# Recognition of FtsK by a nanobody

The target comes from FtsK of Pseudomonadota, a DNA translocase that moves chromosomal DNA during cell division.

Target sequence: APGESSGEADPMYDQAVAIVLQHRKASISLVQRHLRIGYNRAARLLEQMEKSGLVGALAANEDLSRFIL

The binder is a 116-residue nanobody, numbered sequentially along its chain.

Starting sequence: QVQLQESGGGLVQPGGSLRLSCAASGDISNALFMGWYRQSPGKQRELVATILRKGRIVHVYSVKGRFTISRENAKNAWYLQMNSLKPEDTGVYYCHALFKTGAESWGQGTQVTVSS

Structure prediction before any mutation:
């Protein structure tokens, strides 16, 4: 399927990853706003981050942080 | 439980270079991200550069072309080569690892000061 390669091949992928890591938030609107791209492109970038494990790792990290407090 | 230790910070003149090292106390082969953040006075901590598990490099635009991140798997270590340093690069630099489990490790930080 083209999704694996095409998502990471998008020239905006690295920047989208940086935005998500910086803000600790995997949000389509956040990516849209910072990169000034359309909804469908931002959604596709986030789908690739989800497949890479980033979205899950951030969610799990958030849960762990709440229990430590 | 992986502990991270930075080294290589210091005082340098504008235009100079520094190489930061991050050594991990345990197996980092499964880390999703291995990278560097920095915190300047009065600002929040910001991502500088990171390496994904498969070797893909992500860096912020402000350091593109000046900083290079690299990894040495045999030593459980990664590095930040900083060239053409500017006063704006002054801050505390932290190495960072994030795992698929959500586990996260930070170093204690190393000061980088770029000043004439």
């Amino acid at each position: 399927a083209p999704g694996e390669s095409s998502g990471e091949a998008d020239p905006m992928y690295d920047q989208a990853v940086a935005i998500v890591l910086q803000h600790r938030k995997a949000s389509i609107s956040l990516v849209q706003r910072h990169l000034r791209i359309g909804y469908n492109r931002a959604a596709r970038l986030l789908e690739q981050m989800e497949k890479s494990g980033l979205v899950g790792a951030l969610a799990a990290n958030e849960d762990l942080s709440r229990f430590i407090l | 439980q992986v502990q991270l230790q930075e080294s290589g910070g210091g005082l340098v003149q504008p235009g100079g270079s520094l190489r930061l090292s991050c050594a991990a106390s345990g197996d980092i082969s499964n880390a999703l991200f291995m990278g560097w953040y920095r915190q300047s006075p009065g600002k929040q901590r910001e991502l500088v550069a990171t390496i994904l598990r498969k070797g893909r490099i992500v860096h912020v635009y402000s350091v593109k072309g000046r900083f290079t991140i690299s990894r040495e798997n045999a030593k459980n270590a990664w590095y930040l080569q900083m060239n053409s340093l500017k006063p704006e690069d002054t801050g505390v630099y932290y190495c960072h690892a994030l795992f698929k489990t959500g586990a996260e490790s930070w170093g204690q930080g190393t000061q980088v000061t770029v000043s004439s």

The site is mostly helical. Its nonpolar side chains include Val17, Ala18, Leu21, Leu54, Ala57 and Leu58, and its polar ones include Asp14, Gln22, Arg24 and Asn61. All structures and binding effects described here are computed, not measured.

Each design mutates the baseline, the best design so far, which is initially the starting sequence.

## 1. L32F and I57R

The binder's Leu32, in CDR1, rests on target Gly53, while Ile57, in CDR2, grazes target Asp14. Following these mutations, the complex shows impaired predicted binding. Phe32 shifts to target Ala57, and Arg57 forms no salt bridge with Asp14, so neither the bulk nor the charge appears to pay off. The baseline stands.

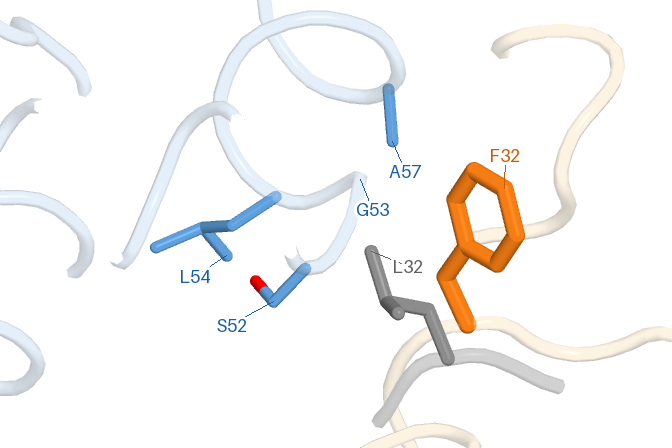
L32F near target Gly53 and Ala57, with the old side chain gray, the new one orange and target residues blue. Throughout, dashed lines are the polar contacts of just the one model drawn; some don't hold up in repeat predictions, and the text doesn't count them.

## 2. L32F and F33E

L32F recurs beside a mutation of Phe33, whose ring covers target Val17, Leu21 and Leu54. The computed verdict is a large loss in affinity. No reliable pose emerges, plausibly because glutamate brings a charge onto a hydrophobic patch. Both mutations are discarded.

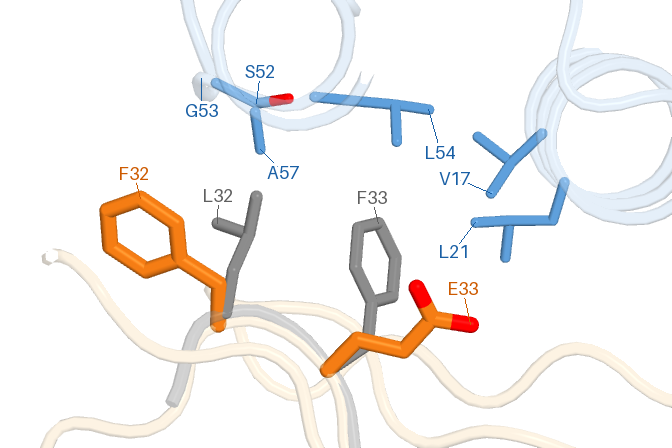
F33E and L32F, overlaid on the earlier pose, near target Val17, Leu21, Gly53 and Leu54.

## 3. F33L and L98I

Phe33 spans that hydrophobic patch, and Leu98, in CDR3, lies against target Ala57. With both replaced, predicted binding falls. Leu33 retains only Leu21, and Ile98 merely skims target Leu54, Ala57 and Leu58. Although binder Glu104 gains packing on target Asn61, thinner nonpolar coverage probably outweighs it. The baseline stays.

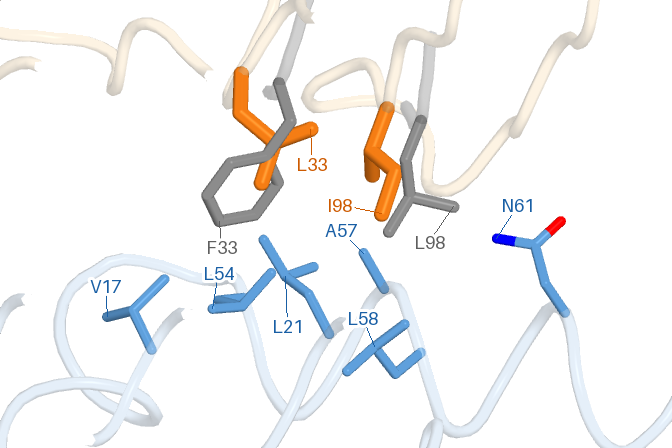
F33L and L98I with target Val17, Leu21, Leu54 and Ala57.

## 4. T50D and R56S

In CDR2, Thr50 brushes target Leu21. Arg56 forms a salt bridge with target Asp14, hydrogen-bonds to the Glu8 backbone and packs against Glu8 and Tyr13. With these mutations, affinity is expected to decrease sharply, and the complex has no dependable pose. Serine cannot supply the ion pair, and aspartate likely suits Leu21 poorly. Neither is kept.

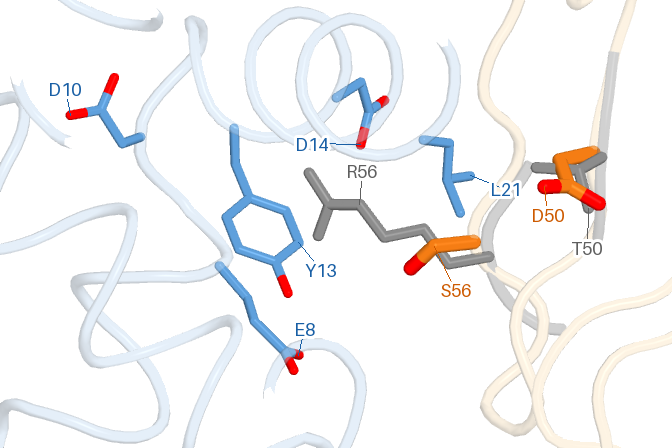
R56S and T50D, overlaid on the earlier pose, with target Glu8, Tyr13, Asp14 and Leu21.

## 5. L32A and V58I

Leu32 sits on target Gly53, and Val58, in CDR2, contacts target Asp14 and Ala18. The predicted consequence for complex formation is a gain. Ala32 only skims the surface, while Ile58 packs on Asp14 and Val17. Binder Thr50 now meets target Leu21, and binder Leu98 reaches target Leu58 and Asn61. The pair seems to seat the nanobody more closely, and this design becomes the baseline.

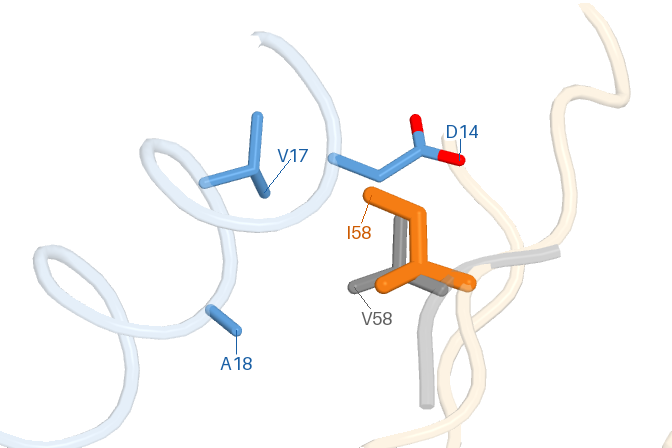
V58I beside target Asp14, Val17 and Ala18.

## 6. L98Y and K100M

Leu98 now contacts target Ala57, Leu58 and Asn61, while Lys100, also in CDR3, grazes target Ala57 and Ala60. Following these mutations, modelled binding is essentially unchanged. Tyr98 packs on target Arg24, Ala57 and Leu58, hydrogen-bonding to the backbone of the latter two, and Met100 rests on Ala57. Binder His96 gains a hydrogen bond to Arg24, but Glu104 loses its bond to Asn61, which may offset the additions. The baseline holds.

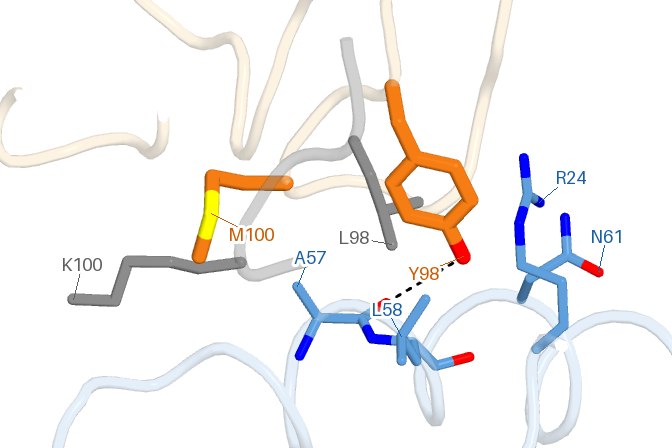
L98Y and K100M with target Arg24, Ala57, Leu58 and Asn61.

## 7. I58D and F99D

Ile58 packs on target Asp14 and Val17, and Phe99, in CDR3, lightly touches target Ala57. The calculation points to a severe loss in affinity, with no trustworthy pose. Binder Asp58 would face a like charge on Asp14, a plausible cause, though F99D may contribute. Both are dropped.

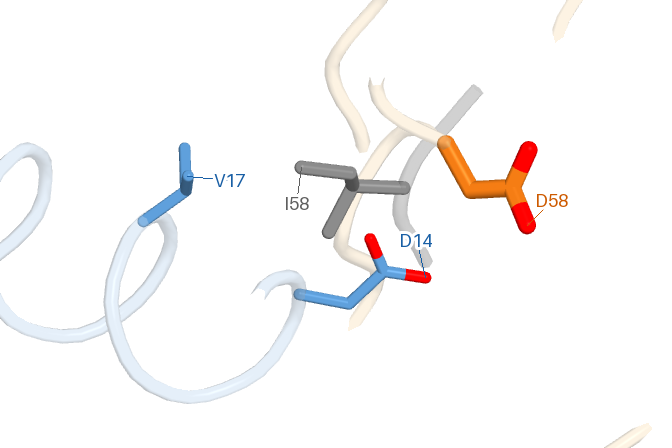
I58D, overlaid on the earlier pose, beside target Asp14 and Val17.

## 8. R56E and G102V

Arg56 pairs with target Asp14 and leans on Tyr13, while the backbone of Gly102, in CDR3, hydrogen-bonds to target Asn61. With both mutated, predicted binding falls steeply and the pose becomes uncertain. Charge reversal probably turns attraction into repulsion, and valine may distort the loop. The baseline remains.

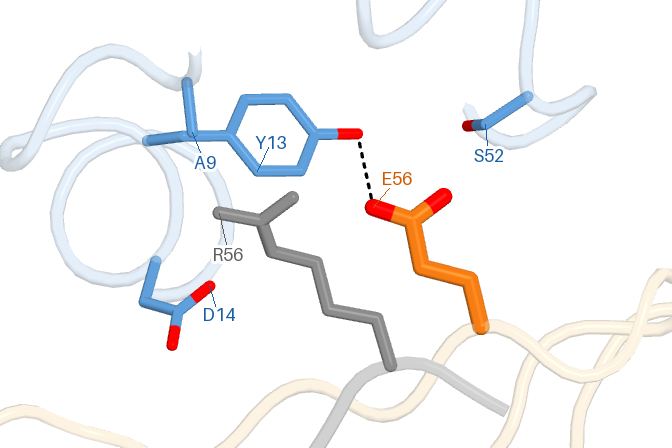
R56E near target Tyr13 and Asp14.

## 9. M34I and L98F

Met34, in CDR1, has no lasting target contact, whereas Leu98 meets target Ala57, Leu58 and Asn61. Affinity is expected to stay about level. Ile34 also stays clear of the target, and Phe98 adds packing on target Arg24. As in the tyrosine design, Glu104 loses its hydrogen bond to Asn61, suggesting that a ring here trades one interaction for another. Neither mutation is retained.

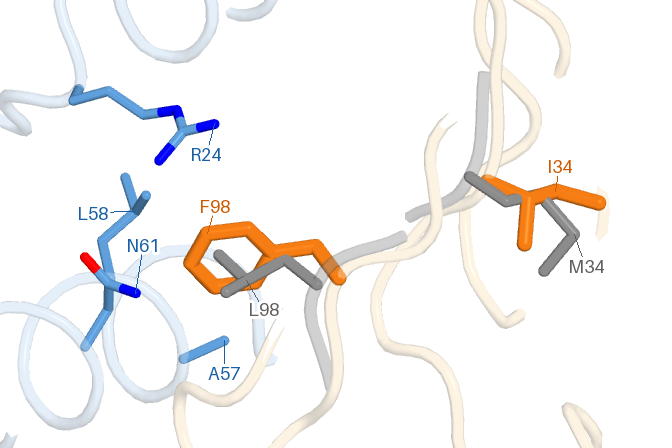
L98F and M34I, with target Arg24, Ala57, Leu58 and Asn61.

## 10. L52M and K100I

Leu52, in CDR2, packs on target Val17, and Lys100 skims target Ala57 and Ala60. The predicted consequence is no real difference. Ile100 remains peripheral, Met52 only brushes target Tyr13 and Ser52, and binder Thr50 loses its packing on Leu21. The contacts do not explain why these losses are tolerated. The baseline is unchanged.

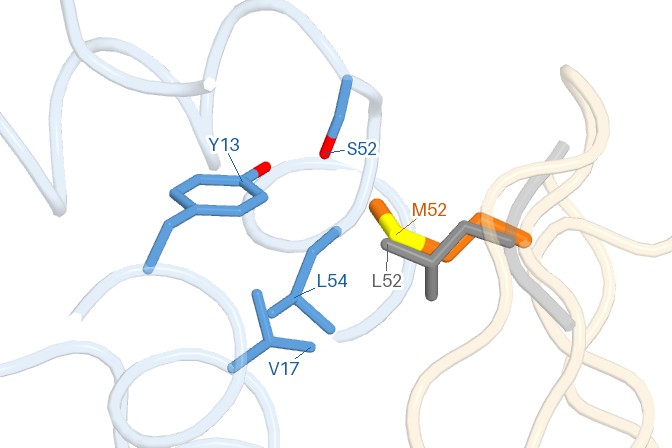
L52M among target Tyr13, Val17, Ser52 and Leu54.

## 11. I58D and L98W

Ile58 rests on target Asp14 and Val17, and Leu98 on target Ala57, Leu58 and Asn61. Following these mutations, predicted binding is badly impaired, with no credible pose. Both designs containing I58D fare this way, consistent with repulsion from Asp14, so tryptophan cannot be judged separately. The pair is discarded.

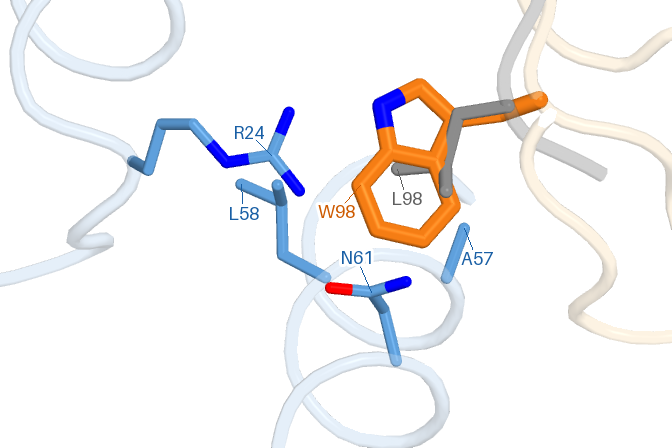
L98W, overlaid on the earlier pose, with target Arg24, Ala57, Leu58 and Asn61.

## 12. L52F and R53K

Leu52 contacts target Val17, and its neighbor Arg53 grazes target Ser52. The model indicates a loss in affinity. Phe52 packs on both target residues, but Lys53 makes no steady contact and Thr50 slips from Leu21. That slip also occurs in design 10 without penalty, so the cause is unclear. The baseline stands.

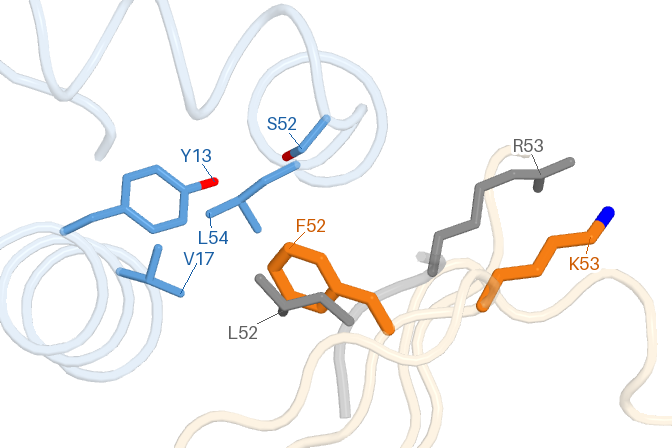
L52F and R53K near target Val17 and Ser52.

## 13. I58Y and L98M

Ile58 lies against target Asp14 and Val17, and Leu98 against target Ala57, Leu58 and Asn61. With both replaced, computed binding falls. Met98 preserves leucine's contacts, whereas Tyr58 exchanges Val17 for Ala18. The ring may fit this helix less well than isoleucine. Neither mutation is adopted.

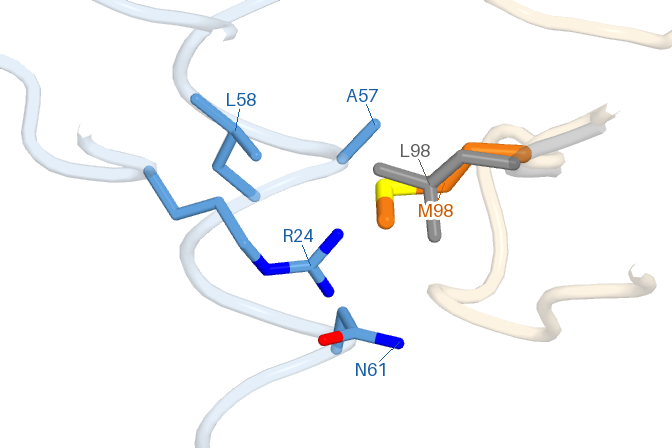
L98M with target Arg24, Ala57, Leu58 and Asn61.

## 14. F33Y and K100G

In the baseline, Phe33 covers target Leu21 and Leu54, and Lys100 skims target Ala57 and Ala60. Affinity is expected to increase. Tyr33 keeps the aromatic packing, and Gly100 stays marginal, now also brushing target Gly56. Glycine may let the loop settle, but the contacts reveal no clear cause. Both mutations enter the baseline.

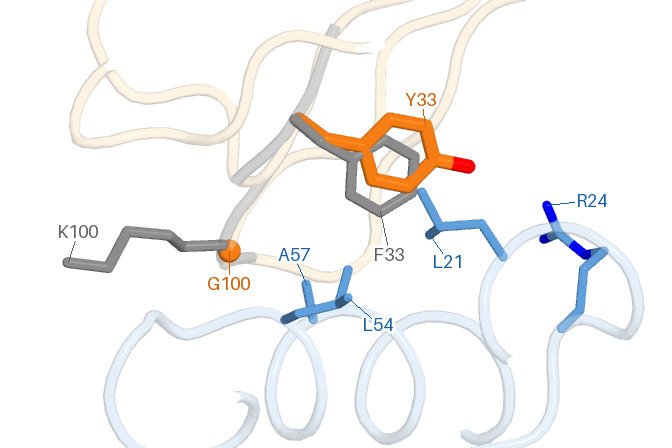
F33Y and K100G with target Leu21, Arg24, Leu54 and Ala57.

## 15. L52G and L98E

Leu52 packs on target Val17, and Leu98 on target Ala57, Leu58 and Asn61. The predicted consequence is a large loss, and no firm pose is found. Glycine removes a nonpolar side chain while glutamate puts charge against a largely nonpolar surface, and either could be responsible. The baseline stays.

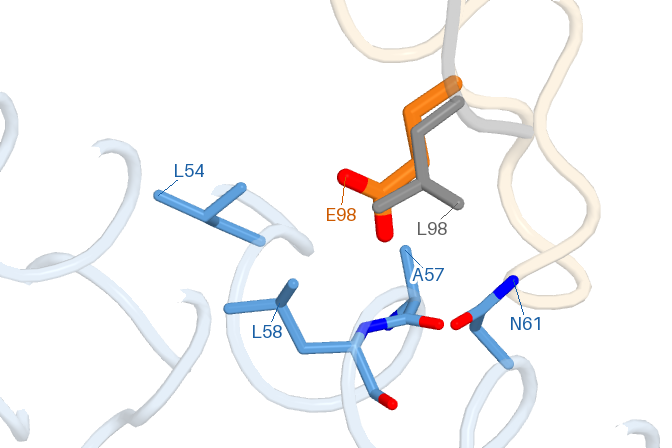
L98E, overlaid on the earlier pose, near target Leu54, Ala57, Leu58 and Asn61.

## 16. R56S and G100D

Arg56 engages target Asp14, Tyr13 and the Glu8 backbone, while Gly100 grazes target Gly56, Ala57 and Ala60. Following these mutations, modelled binding is greatly impaired. Ser56 has no steady contact, and Asp100 remains peripheral. Every design lacking Arg56 fares much worse, suggesting that it is an anchor, although it is never mutated alone. Both mutations are dropped.

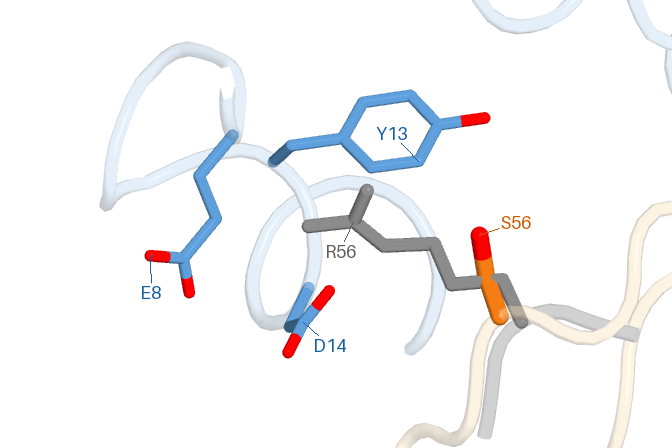
R56S beside target Glu8, Tyr13 and Asp14.

## 17. M34I and L98M

Met34 makes no steady target contact, and Leu98 packs on target Ala57, Leu58 and Asn61. The calculation points to a gain in affinity. Ile34 remains off the interface and Met98 packs only on Asn61, so the contacts do not account for it. Each mutation has appeared with another partner without improvement, implying that context matters. This design becomes the baseline.

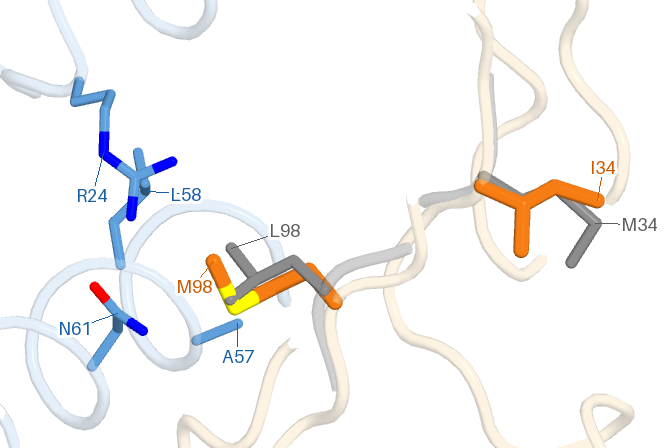
L98M and M34I, with target Arg24, Ala57, Leu58 and Asn61.

## What the target wants

Design 17 is the best overall, carrying L32A, F33Y, M34I, V58I, L98M and K100G. Its modelled interface is confident, and its predicted binding is far better than that of the start.

Final sequence: QVQLQESGGGLVQPGGSLRLSCAASGDISNAAYIGWYRQSPGKQRELVATILRKGRIIHVYSVKGRFTISRENAKNAWYLQMNSLKPEDTGVYYCHAMFGTGAESWGQGTQVTVSS

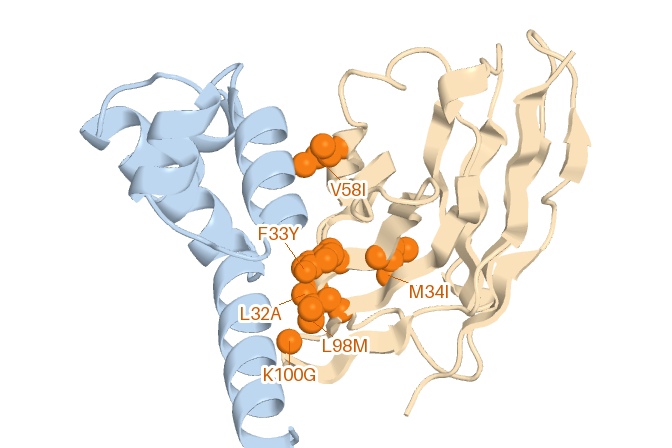
The final complex, with the target pale blue, the binder pale orange and side chains that differ from the start as orange spheres.

The predictions favor a hydrophobic center with polar anchors around it. The binder is best served by an aromatic ring at position 33 over target Leu21 and Leu54, aliphatic side chains at 52 and 58 against Val17, and an uncharged one such as methionine at 98 beside Asn61. Small residues at 32 and 100 accompany predicted gains, though only in paired mutations.

Binder Arg56 is worth preserving opposite target Asp14. Framework Arg45 and Leu47 make backbone hydrogen bonds with target Gln22, and Leu47 also packs on Ala18 and Leu21. Binder Glu104 pairs with target Arg24 and, like the Gly102 backbone, hydrogen-bonds to Asn61. Positions 45, 47 and 104 are never varied, so their importance is inferred from structure alone.

The predictions disfavor losing Arg56, placing acidic residues at 33, 50, 58 or 98, and introducing rings at 32, 52 or 58, with the caution that each such mutation is seen only alongside another.